The target was a noncanonical pyrimidine nucleotidase of the YjjG family from a Clostridiales bacterium, and the sequence used may represent one domain.

Target sequence: MIKAAFIDIDNTLLDFNESSKIAIARAFTENGLEYNEKIFPVFKKVNDALWSDVEKKIIDKPYLHEVRFNRVLERLGSGYAGKAEGKNVEKLYLAALHETAVKIDGAAEICDYLSKKYLLCAASNAYYDQQINRLKKAGLLDYFAHIFVSEKIGVNKPDEGFFKACFNALGKVLPSEAVMIGDSVTADIIGAKKYGMQTVWFLPVGAENCAYADFKVKTLSEIKNYL

The site combined helices, strands and loops, with charged side chains around nonpolar patches. The binder was a helical minibinder of 82 residues.

Starting sequence: PSEEDRDRLLRILRIALRMFLDDVSKNGGGELSFESFKEFFAEEFSDVLSDSDFAYLSALIEDFAKSESFAELIRRMLPDEQ

Predicted complex (target, then binder):
């Protein structure tokens, strides 16, 4: 019997990509750079590669923040390279991102549903104050009994230590009595399943399969079919 | 408790109040009282909260019962829920 539901924030409840587009546009504009729709694909490629390296412990988070927009501007080339300092763009991007909270369709509905049936917890590889502010701005904060964030815990999903800290804080809930809902096959689904939790994989685009996913959904509303 | 812990615990209390009101609504207008809420809280949350969180919130509910009506607690804790 499930007693607790854990749900990821970025690209599960909050649309990180759309939030980033808004934040990049603000950071670019304030640095005298034109924003257009060709910029986000470059940011996404650079950002995904850097975060993958952070999760593999090849680089640390401070290094990512130091180099990310330098690499974005250089790849964009003419009109961007050398026109602004990457550190200045990074600073404004982070400030704008902290103030931007675009919800995934159905996020409020599923949080309301889950919070009435289960002890609802967030589980995020992020910075604590950032996620609190973003959940508050999205109107989602008050659904969560616990907001577990890797910065506060000291390790990231899928590390066993992340989940151990979560269940220690709950105290009475066994992993077999909990479900993890998320979009990341490695951080959310494999990590939680190996810790003994049920898993719901949120995959809105694509047809991939994962043996560690007990359920797969394309929309958040489909979670109601299983929980 | 730290400021973060106090915020979290008050959030849990608001969740419990919303669940209670939903339960009363669905079950034909049960009693909206501190006594009924305390019983609901113990039944629904004693198995899922840590012992320290449960004890703290139980004591807080007792303290609120001494200083205000249940209707006042609802208006104060859930102002947007009307």
């Amino acid at each position: 019997m499930i007693k607790a539901a854990f749900i990821d924030i970025d690209n599960t409840l909050l649309d990180f990509n759309e939030s980033s587009k808004i934040a990049i546009a603000r950071a670019f504009t304030e640095n005298g750079l034109e924003y257009n729709e060709k910029i986000f694909p470059v940011f996404k490629k650079v950002n995904d590669a850097l975060w993958s390296d952070v999760e593999k412990k090849i680089i640390d988070k401070p290094y990512l923040h130091e180099v990310r927009f330098n690499r974005v501007l250089e790849r964009l080339g003419s009109g961007y390279a050398g026109k602004a300092e990457g550190k200045n763009v990074e600073k404004l991007y982070l400030a704008a991102l902290h103030e931007t909270a675009v919800k995934i369709d159905g996020a409020a509905e599923i949080c309301d549903y889950l919070s009435k049936k289960y002890l609802l917890c967030a589980a995020s590889n992020a910075y604590y104050d950032q996620q609190i502010n973003r959940l508050k701005k999205a109107g989602l904060l008050d659904y969560f009994a616990h907001i577990f964030v890797s910065e506060k815990i000291g390790v990231n999903k899928p590390d066993e230590g992340f989940f151990k800290a979560c269940f220690n804080a709950l105290g009475k809930v066994l992993p077999s009595e909990a479900v993890m809902i998320g979009d990341s096959v490695t951080a959310d689904i494999i990590g939680a399943k190996k810790y003994g939790m049920q898993t719901v994989w949120f995959l809105p685009v694509g047809a991939e399969n994962c043996a560690y996913a007990d359920f797969k959904v394309k929309t958040l509303s489909e979670i109601k079919n299983y929980l | 408790p730290s400021e973060e812990d106090r915020d979290r615990l008050l959030r849990i209390l608001r969740i419990a109040l919303r669940m209670f009101l939903d339960d009363v609504s669905k079950n034909g207008g049960g009693e909206l009282s501190f006594e009924s809420f305390k019983e609901f809280f113990a039944e629904e949350f004693s198995d899922v909260l840590s012992d320290s969180d449960f004890a703290y919130l139980s004591a807080l509910i007792e303290d609120f019962a001494k200083s205000e009506s249940f209707a006042e607690l609802i208006r104060r804790m859930l102002p947007d829920e009307q």

Its first helix lay along target residues L141 to H146 and reached K116, while binder residues 46 to 51 met target K3, L119 and the loop around K172. All structures and changes in binding were computed, and none was measured. Each design was compared with the baseline, the best design up to that point.

## Design 1: S46E, D51W, D53Y

Binder S46 made a backbone hydrogen bond to target K172, D51 formed a salt bridge with that lysine, and D53 grazed target H146. Together, the edits were predicted to impair binding severely. No reliable placement emerged. Losing the salt bridge may have contributed, but the edits could not be separated.

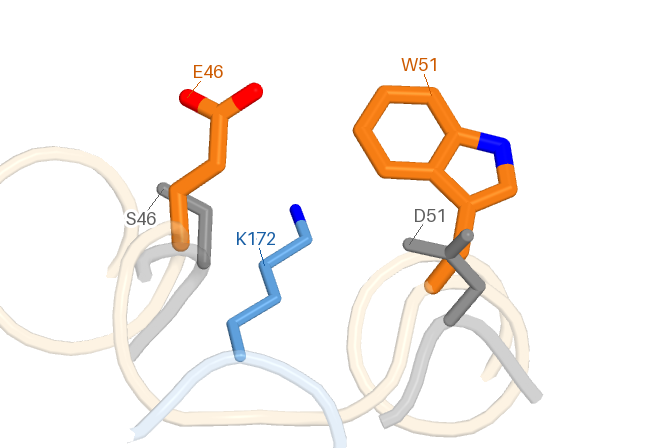
S46E and D51W beside target K172, with old side chains in gray, new ones in orange and target residues in blue. Only one of the repeated predictions is pictured each time, with dashes for its possible hydrogen bonds; the description keeps to bonds found in a majority of the models.

## Design 2: I15Y, S50I, D51E

Binder I15 rested on target Y143, F144 and A145, S50 shared a backbone hydrogen bond with target L170, and D51 paired with target K172. Predicted binding fell far below the baseline. The model could not settle on a binding mode. Tyrosine may have crowded position 15, although it was not tested alone.

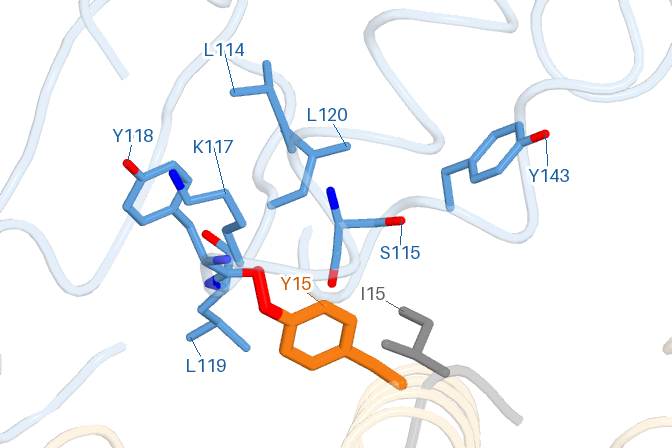
I15Y among target residues including S115, Y118, L119 and Y143.

## Design 3: R18E

Binder R18 hydrogen-bonded to the backbone of target D142. The variant was probably a much weaker binder than the baseline. E18 made no lasting contact, and packing was lost between binder R11, I15 and D22 and target D142, Y143 and K116, respectively. Glutamate cannot replace arginine as a hydrogen-bond donor, and its charge was probably unwelcome near target D142.

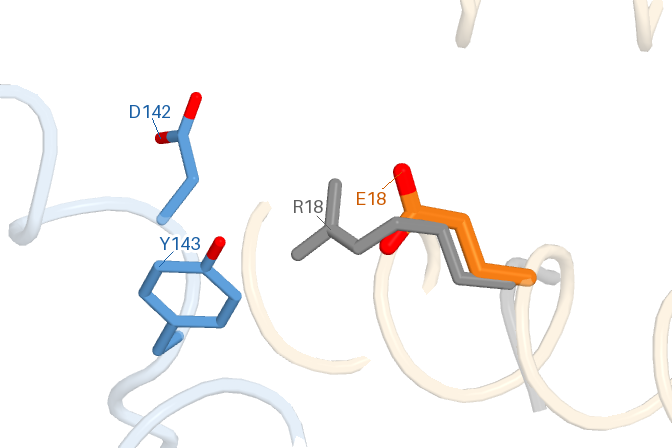
R18E beside target D142 and Y143.

## Design 4: E4K, R11H, D53E

Binder E4 formed a salt bridge with target K152, though it also lay near acidic D129. Binder R11 lay against target L141 and D142 and hydrogen-bonded to the F144 backbone, while D53 grazed target H146. Much worse binding was the likely result. The complex was too uncertain to interpret, but charge reversal at position 4 and the shorter reach of histidine were plausible causes.

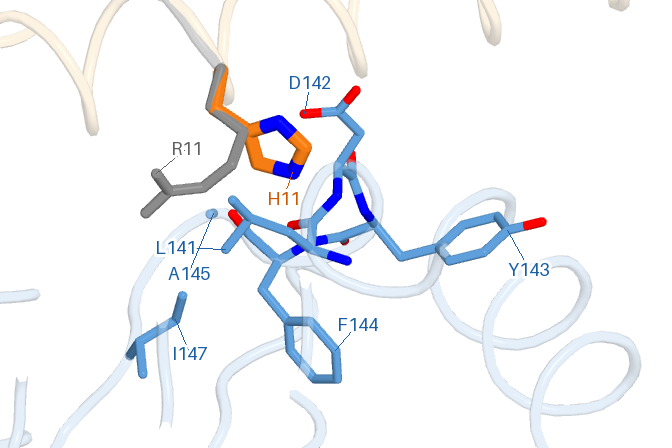
R11H near target L141, D142 and F144, with the variant laid onto the earlier design's pose.

## Design 5: R8L

Binder R8 leaned against target H146. Introducing leucine was predicted to weaken binding greatly. No dependable arrangement was found, so contacts could not explain the loss. A long, charged side chain may have suited this position better than a branched, nonpolar one.

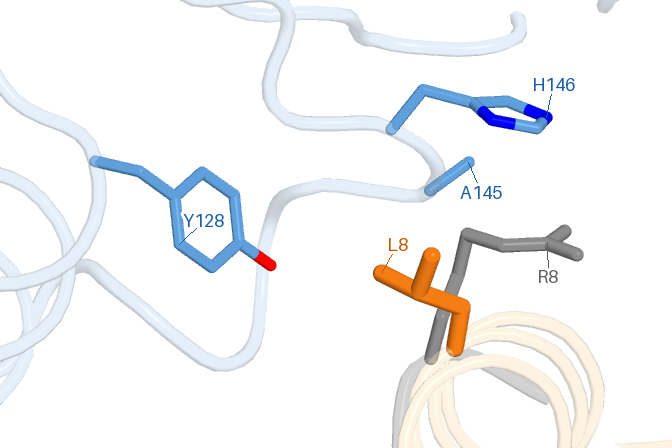
R8L near target Y128, A145 and H146.

## Design 6: V48L

Binder V48, in the second helix, sat against target K3, L119 and V173. With leucine, predicted binding rose, and this design became the baseline.

L48 retained target K3 and L119 but left V173. Binder D47 took over from S46, S50 and D51 in engaging the target loop, packing against K172 and bonding with it backbone to backbone. Binder M19 also gained target Y118. The larger side chain probably seated the binder differently, with effects well beyond its own contacts.

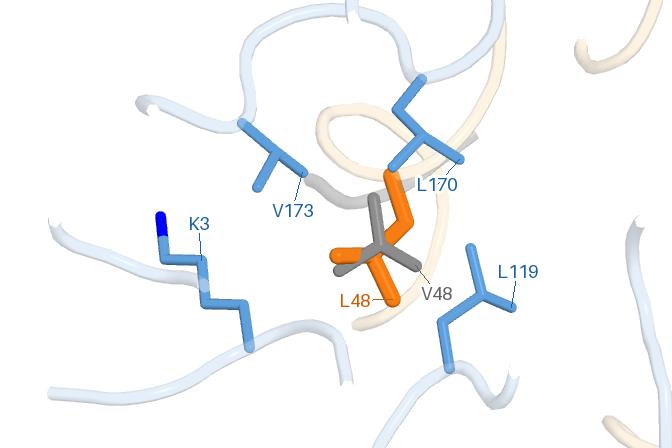
V48L among target K3, L119, L170 and V173.

## Design 7: R8K, D47Q, D53G

Binder R8 touched target H146, which D53 only brushed, and D47 held target K172 through packing, a backbone hydrogen bond and a salt bridge. This variant was probably far weaker than the baseline. Its position on the target was unresolved. Glutamine removed the charge facing K172 and glycine may have loosened the third helix, but neither effect was isolated.

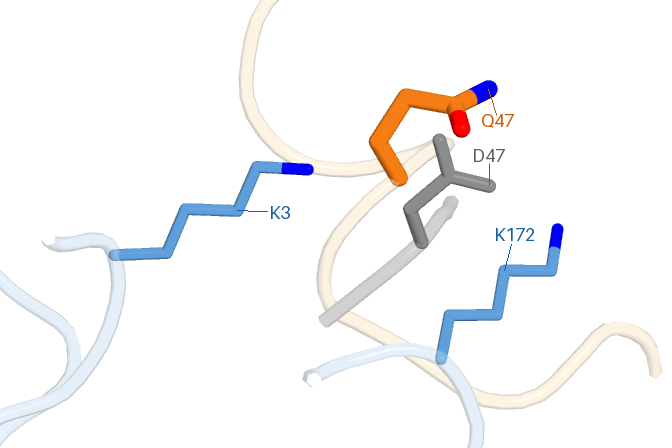
D47Q beside target K3 and K172.

## Design 8: E4Y, I15W, S50M

Binder E4 engaged target Y128 and K152, I15 covered target Y143 to A145, and S50 skimmed target A169 and G171. The likely outcome was much poorer binding. No credible complex was obtained. As in design 2, an aromatic ring may have been too bulky at position 15, although the lost salt bridge to K152 could also have mattered.

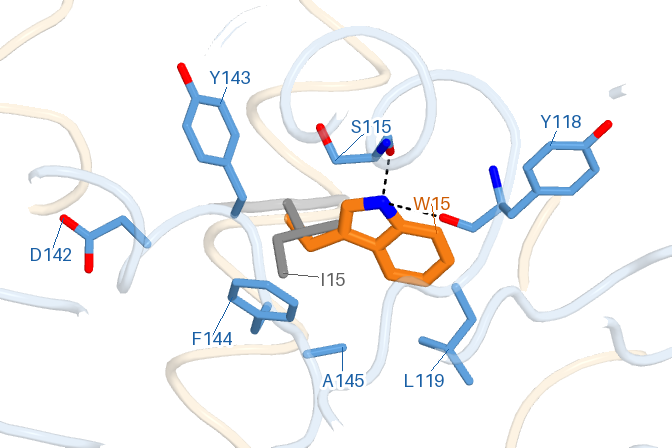
I15W among target residues including S115, L119, Y143 and A145.

## Design 9: S50F

Binder S50, in a loop, made only glancing contact with target A169 and G171. Phenylalanine was predicted to impair binding sharply. F50 packed against both residues, so the contacts did not explain the decline. Isoleucine and methionine had also appeared here in much weaker designs, suggesting that the loop disfavored large nonpolar groups.

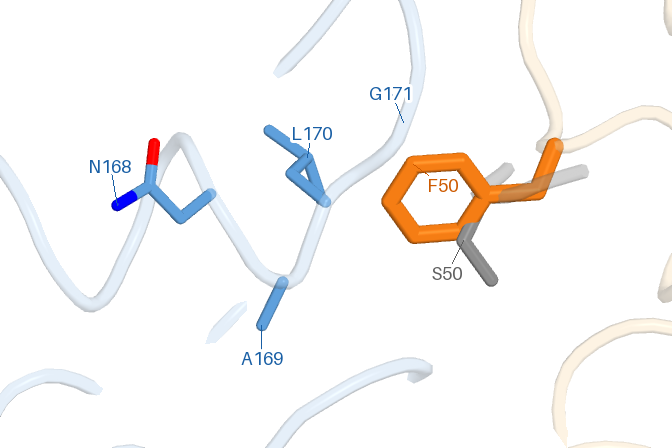
S50F beside target N168, A169, L170 and G171.

## Design 10: D47P, L48V, D53E

Binder D47 gripped target K172, L48 rested on target K3 and L119, and D53 grazed target H146. Computed binding dropped far below the baseline.

P47 only skimmed K172 and its surroundings, V48 exchanged target K3 for V173, and E53 brushed target A169. Binder D51 regained its salt bridge to K172 and F45 met target L119, but R11 lost target L141. Proline lacks both a charge and a backbone NH, which probably hurt, though the design also undid the favorable V48L edit.

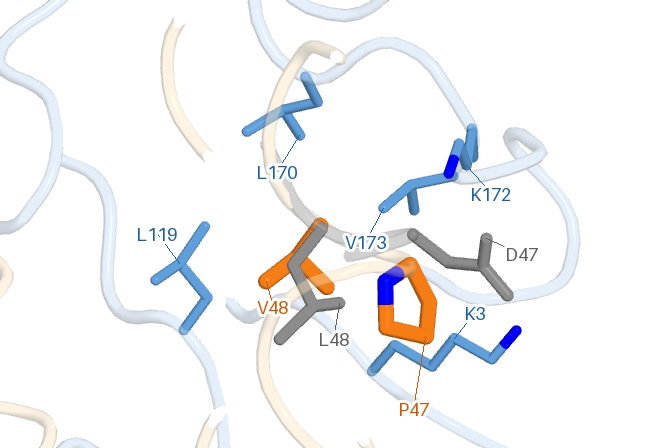
L48V and D47P near target K3, L119, K172 and V173.

## Design 11: D47E

Binder D47 contacted target K172 through both backbone and side chain. The glutamate variant was probably about as good a binder as the baseline, which was retained. E47 kept the backbone bond and packing, but its salt bridge moved to target K3. One lysine partner apparently served as well as the other.

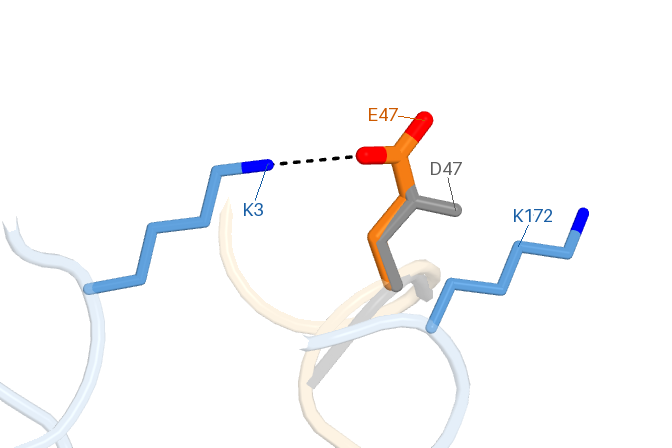
D47E with target K3 and K172.

## Design 12: R14K, I15N, L49V

Binder R14 formed a salt bridge with target D142, I15 lay on target Y143 to A145, and L49 grazed target L170 and G171. Better binding was predicted, and all three edits entered the baseline.

N15 hydrogen-bonded to the backbone of target S115, Y118 and L120 and touched L119. K14 kept the salt bridge and added packing on D142, while V49 remained peripheral. Binder R11 gained packing on target F144, and R18 on target S115 and K116, though R8 left target H146. A small amide able to satisfy backbone groups offered a plausible explanation, but no edit could be credited individually.

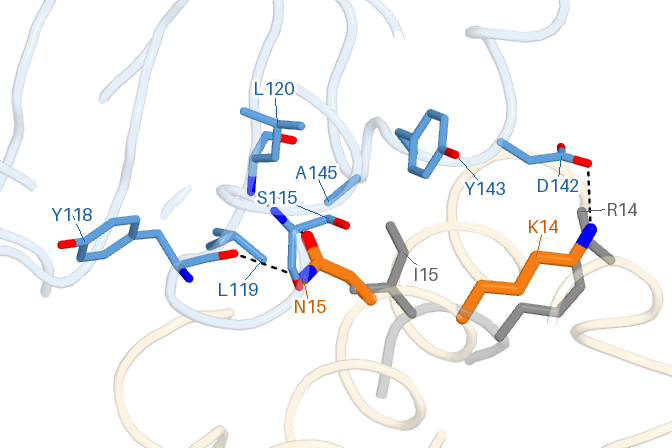
I15N and R14K near target S115, Y118, L120 and D142.

## Design 13: I12V, K14R, D47W

Binder I12 touched target A145, K14 paired with target D142, and D47 held target K172. These edits were predicted to impair binding heavily. The binder could not be placed with confidence. Tryptophan put an uncharged ring near two target lysines, a possible cause that could not be separated from the other edits.

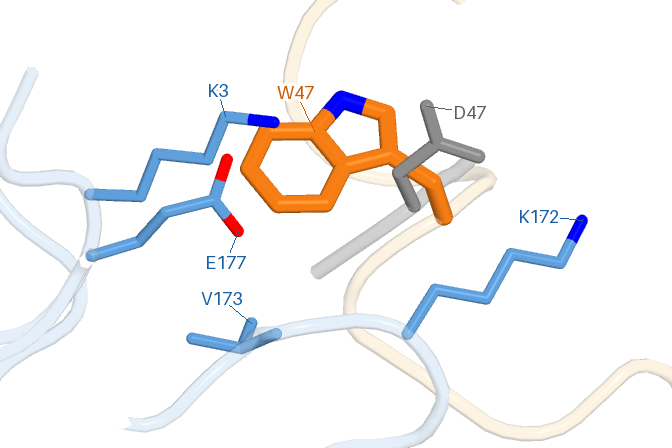
D47W near target K3, K172, V173 and E177, with the variant laid onto the earlier design's pose.

## Design 14: D22A, V24I, S67E

Binder D22 lay against target K116, whereas V24 and S67 had no persistent target contact. Predicted binding went up, and the three edits were carried forward. A22 still touched K116, and I24 and E67 remained off the interface, so contacts did not account for the gain. Alanine and glutamate favor helices more than the residues they replaced and may have steadied the binder.

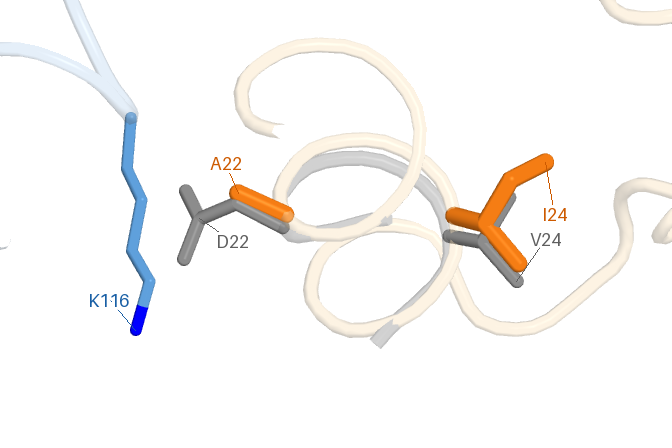
D22A and V24I, with target K116.

## Design 15: K14R, N15I, V49L

Binder K14 paired with target D142, N15 bonded to the backbone of target S115, Y118 and L120, and V49 grazed target L170 and G171. Reversing design 12 in this way probably gave a far weaker binder.

I15 returned to target Y143 to A145 without the hydrogen bonds, R14 kept only the salt bridge, and L49 remained peripheral. Binder R8 recovered target H146, but R11 lost its packing on target F144, and R18 on target S115 and K116. The three earlier edits thus appeared to matter as a set.

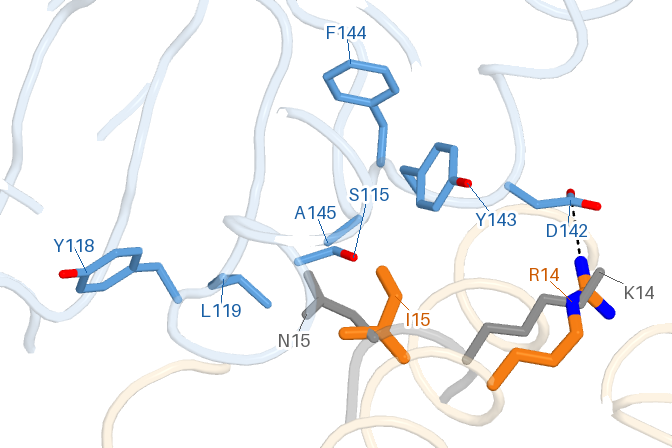
N15I and K14R near target S115, Y118, D142 and Y143.

## Design 16: K14R, N15Q, F45W

Binder K14 engaged target D142, N15 bonded to the backbone of target S115, Y118 and L120, and F45 rested on target L119. Binding was expected to be much worse.

R14 and W45 preserved their predecessors' contacts. Q15 bonded to the backbone of target L120 and Y143, giving up the bonds to S115 and Y118, and binder R18 lost target S115. The longer amide may have fitted poorly, although the other edits could have contributed.

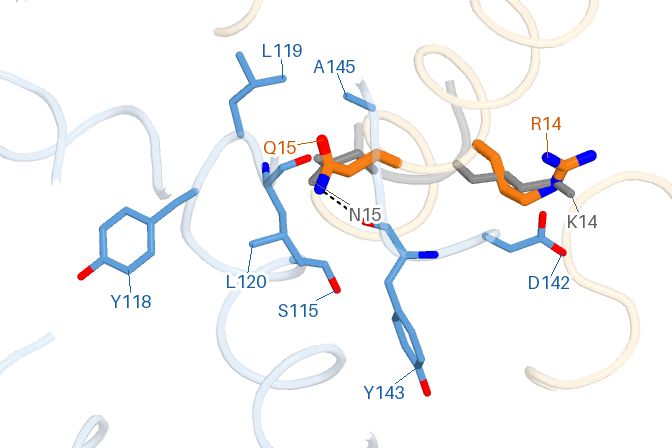
N15Q and K14R near target S115, L120, D142 and Y143.

## What the predictions favored

Design 14 was the best overall, carrying R14K, I15N, D22A, V24I, V48L, L49V and S67E. It had a confidently modelled interface and was predicted to bind far better than the starting design.

Final sequence: PSEEDRDRLLRILKNALRMFLADISKNGGGELSFESFKEFFAEEFSDLVSDSDFAYLSALIEDFAKEESFAELIRRMLPDEQ

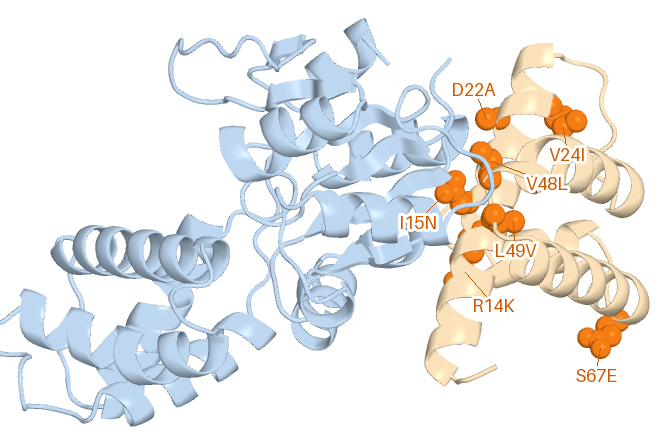
The final complex, with the target in pale blue, the binder in pale orange and side chains differing from the start as orange spheres.

In the binder's first helix, the predictions favored long, basic side chains facing target L141 to F144: R11, K14 and R18. They also favored a compact amide, N15, against the backbone of target S115, Y118 and L120, although its benefit was seen only alongside other edits. Binder E4 supplied an acid for target K152, while I12, M19 and A22 provided nonpolar packing on target A145 and K116 to Y118.

In the second helix, leucine was preferred to valine at position 48, where it joined F45 on target L119. Either acid served at position 47, beside target K3 and K172.

The clearest edits to avoid, each predicted to be very costly alone, were R18E, R8L and S50F. Aromatic residues or glutamine at binder position 15, and uncharged residues at position 47, were also suspect, but only on the evidence of combined edits.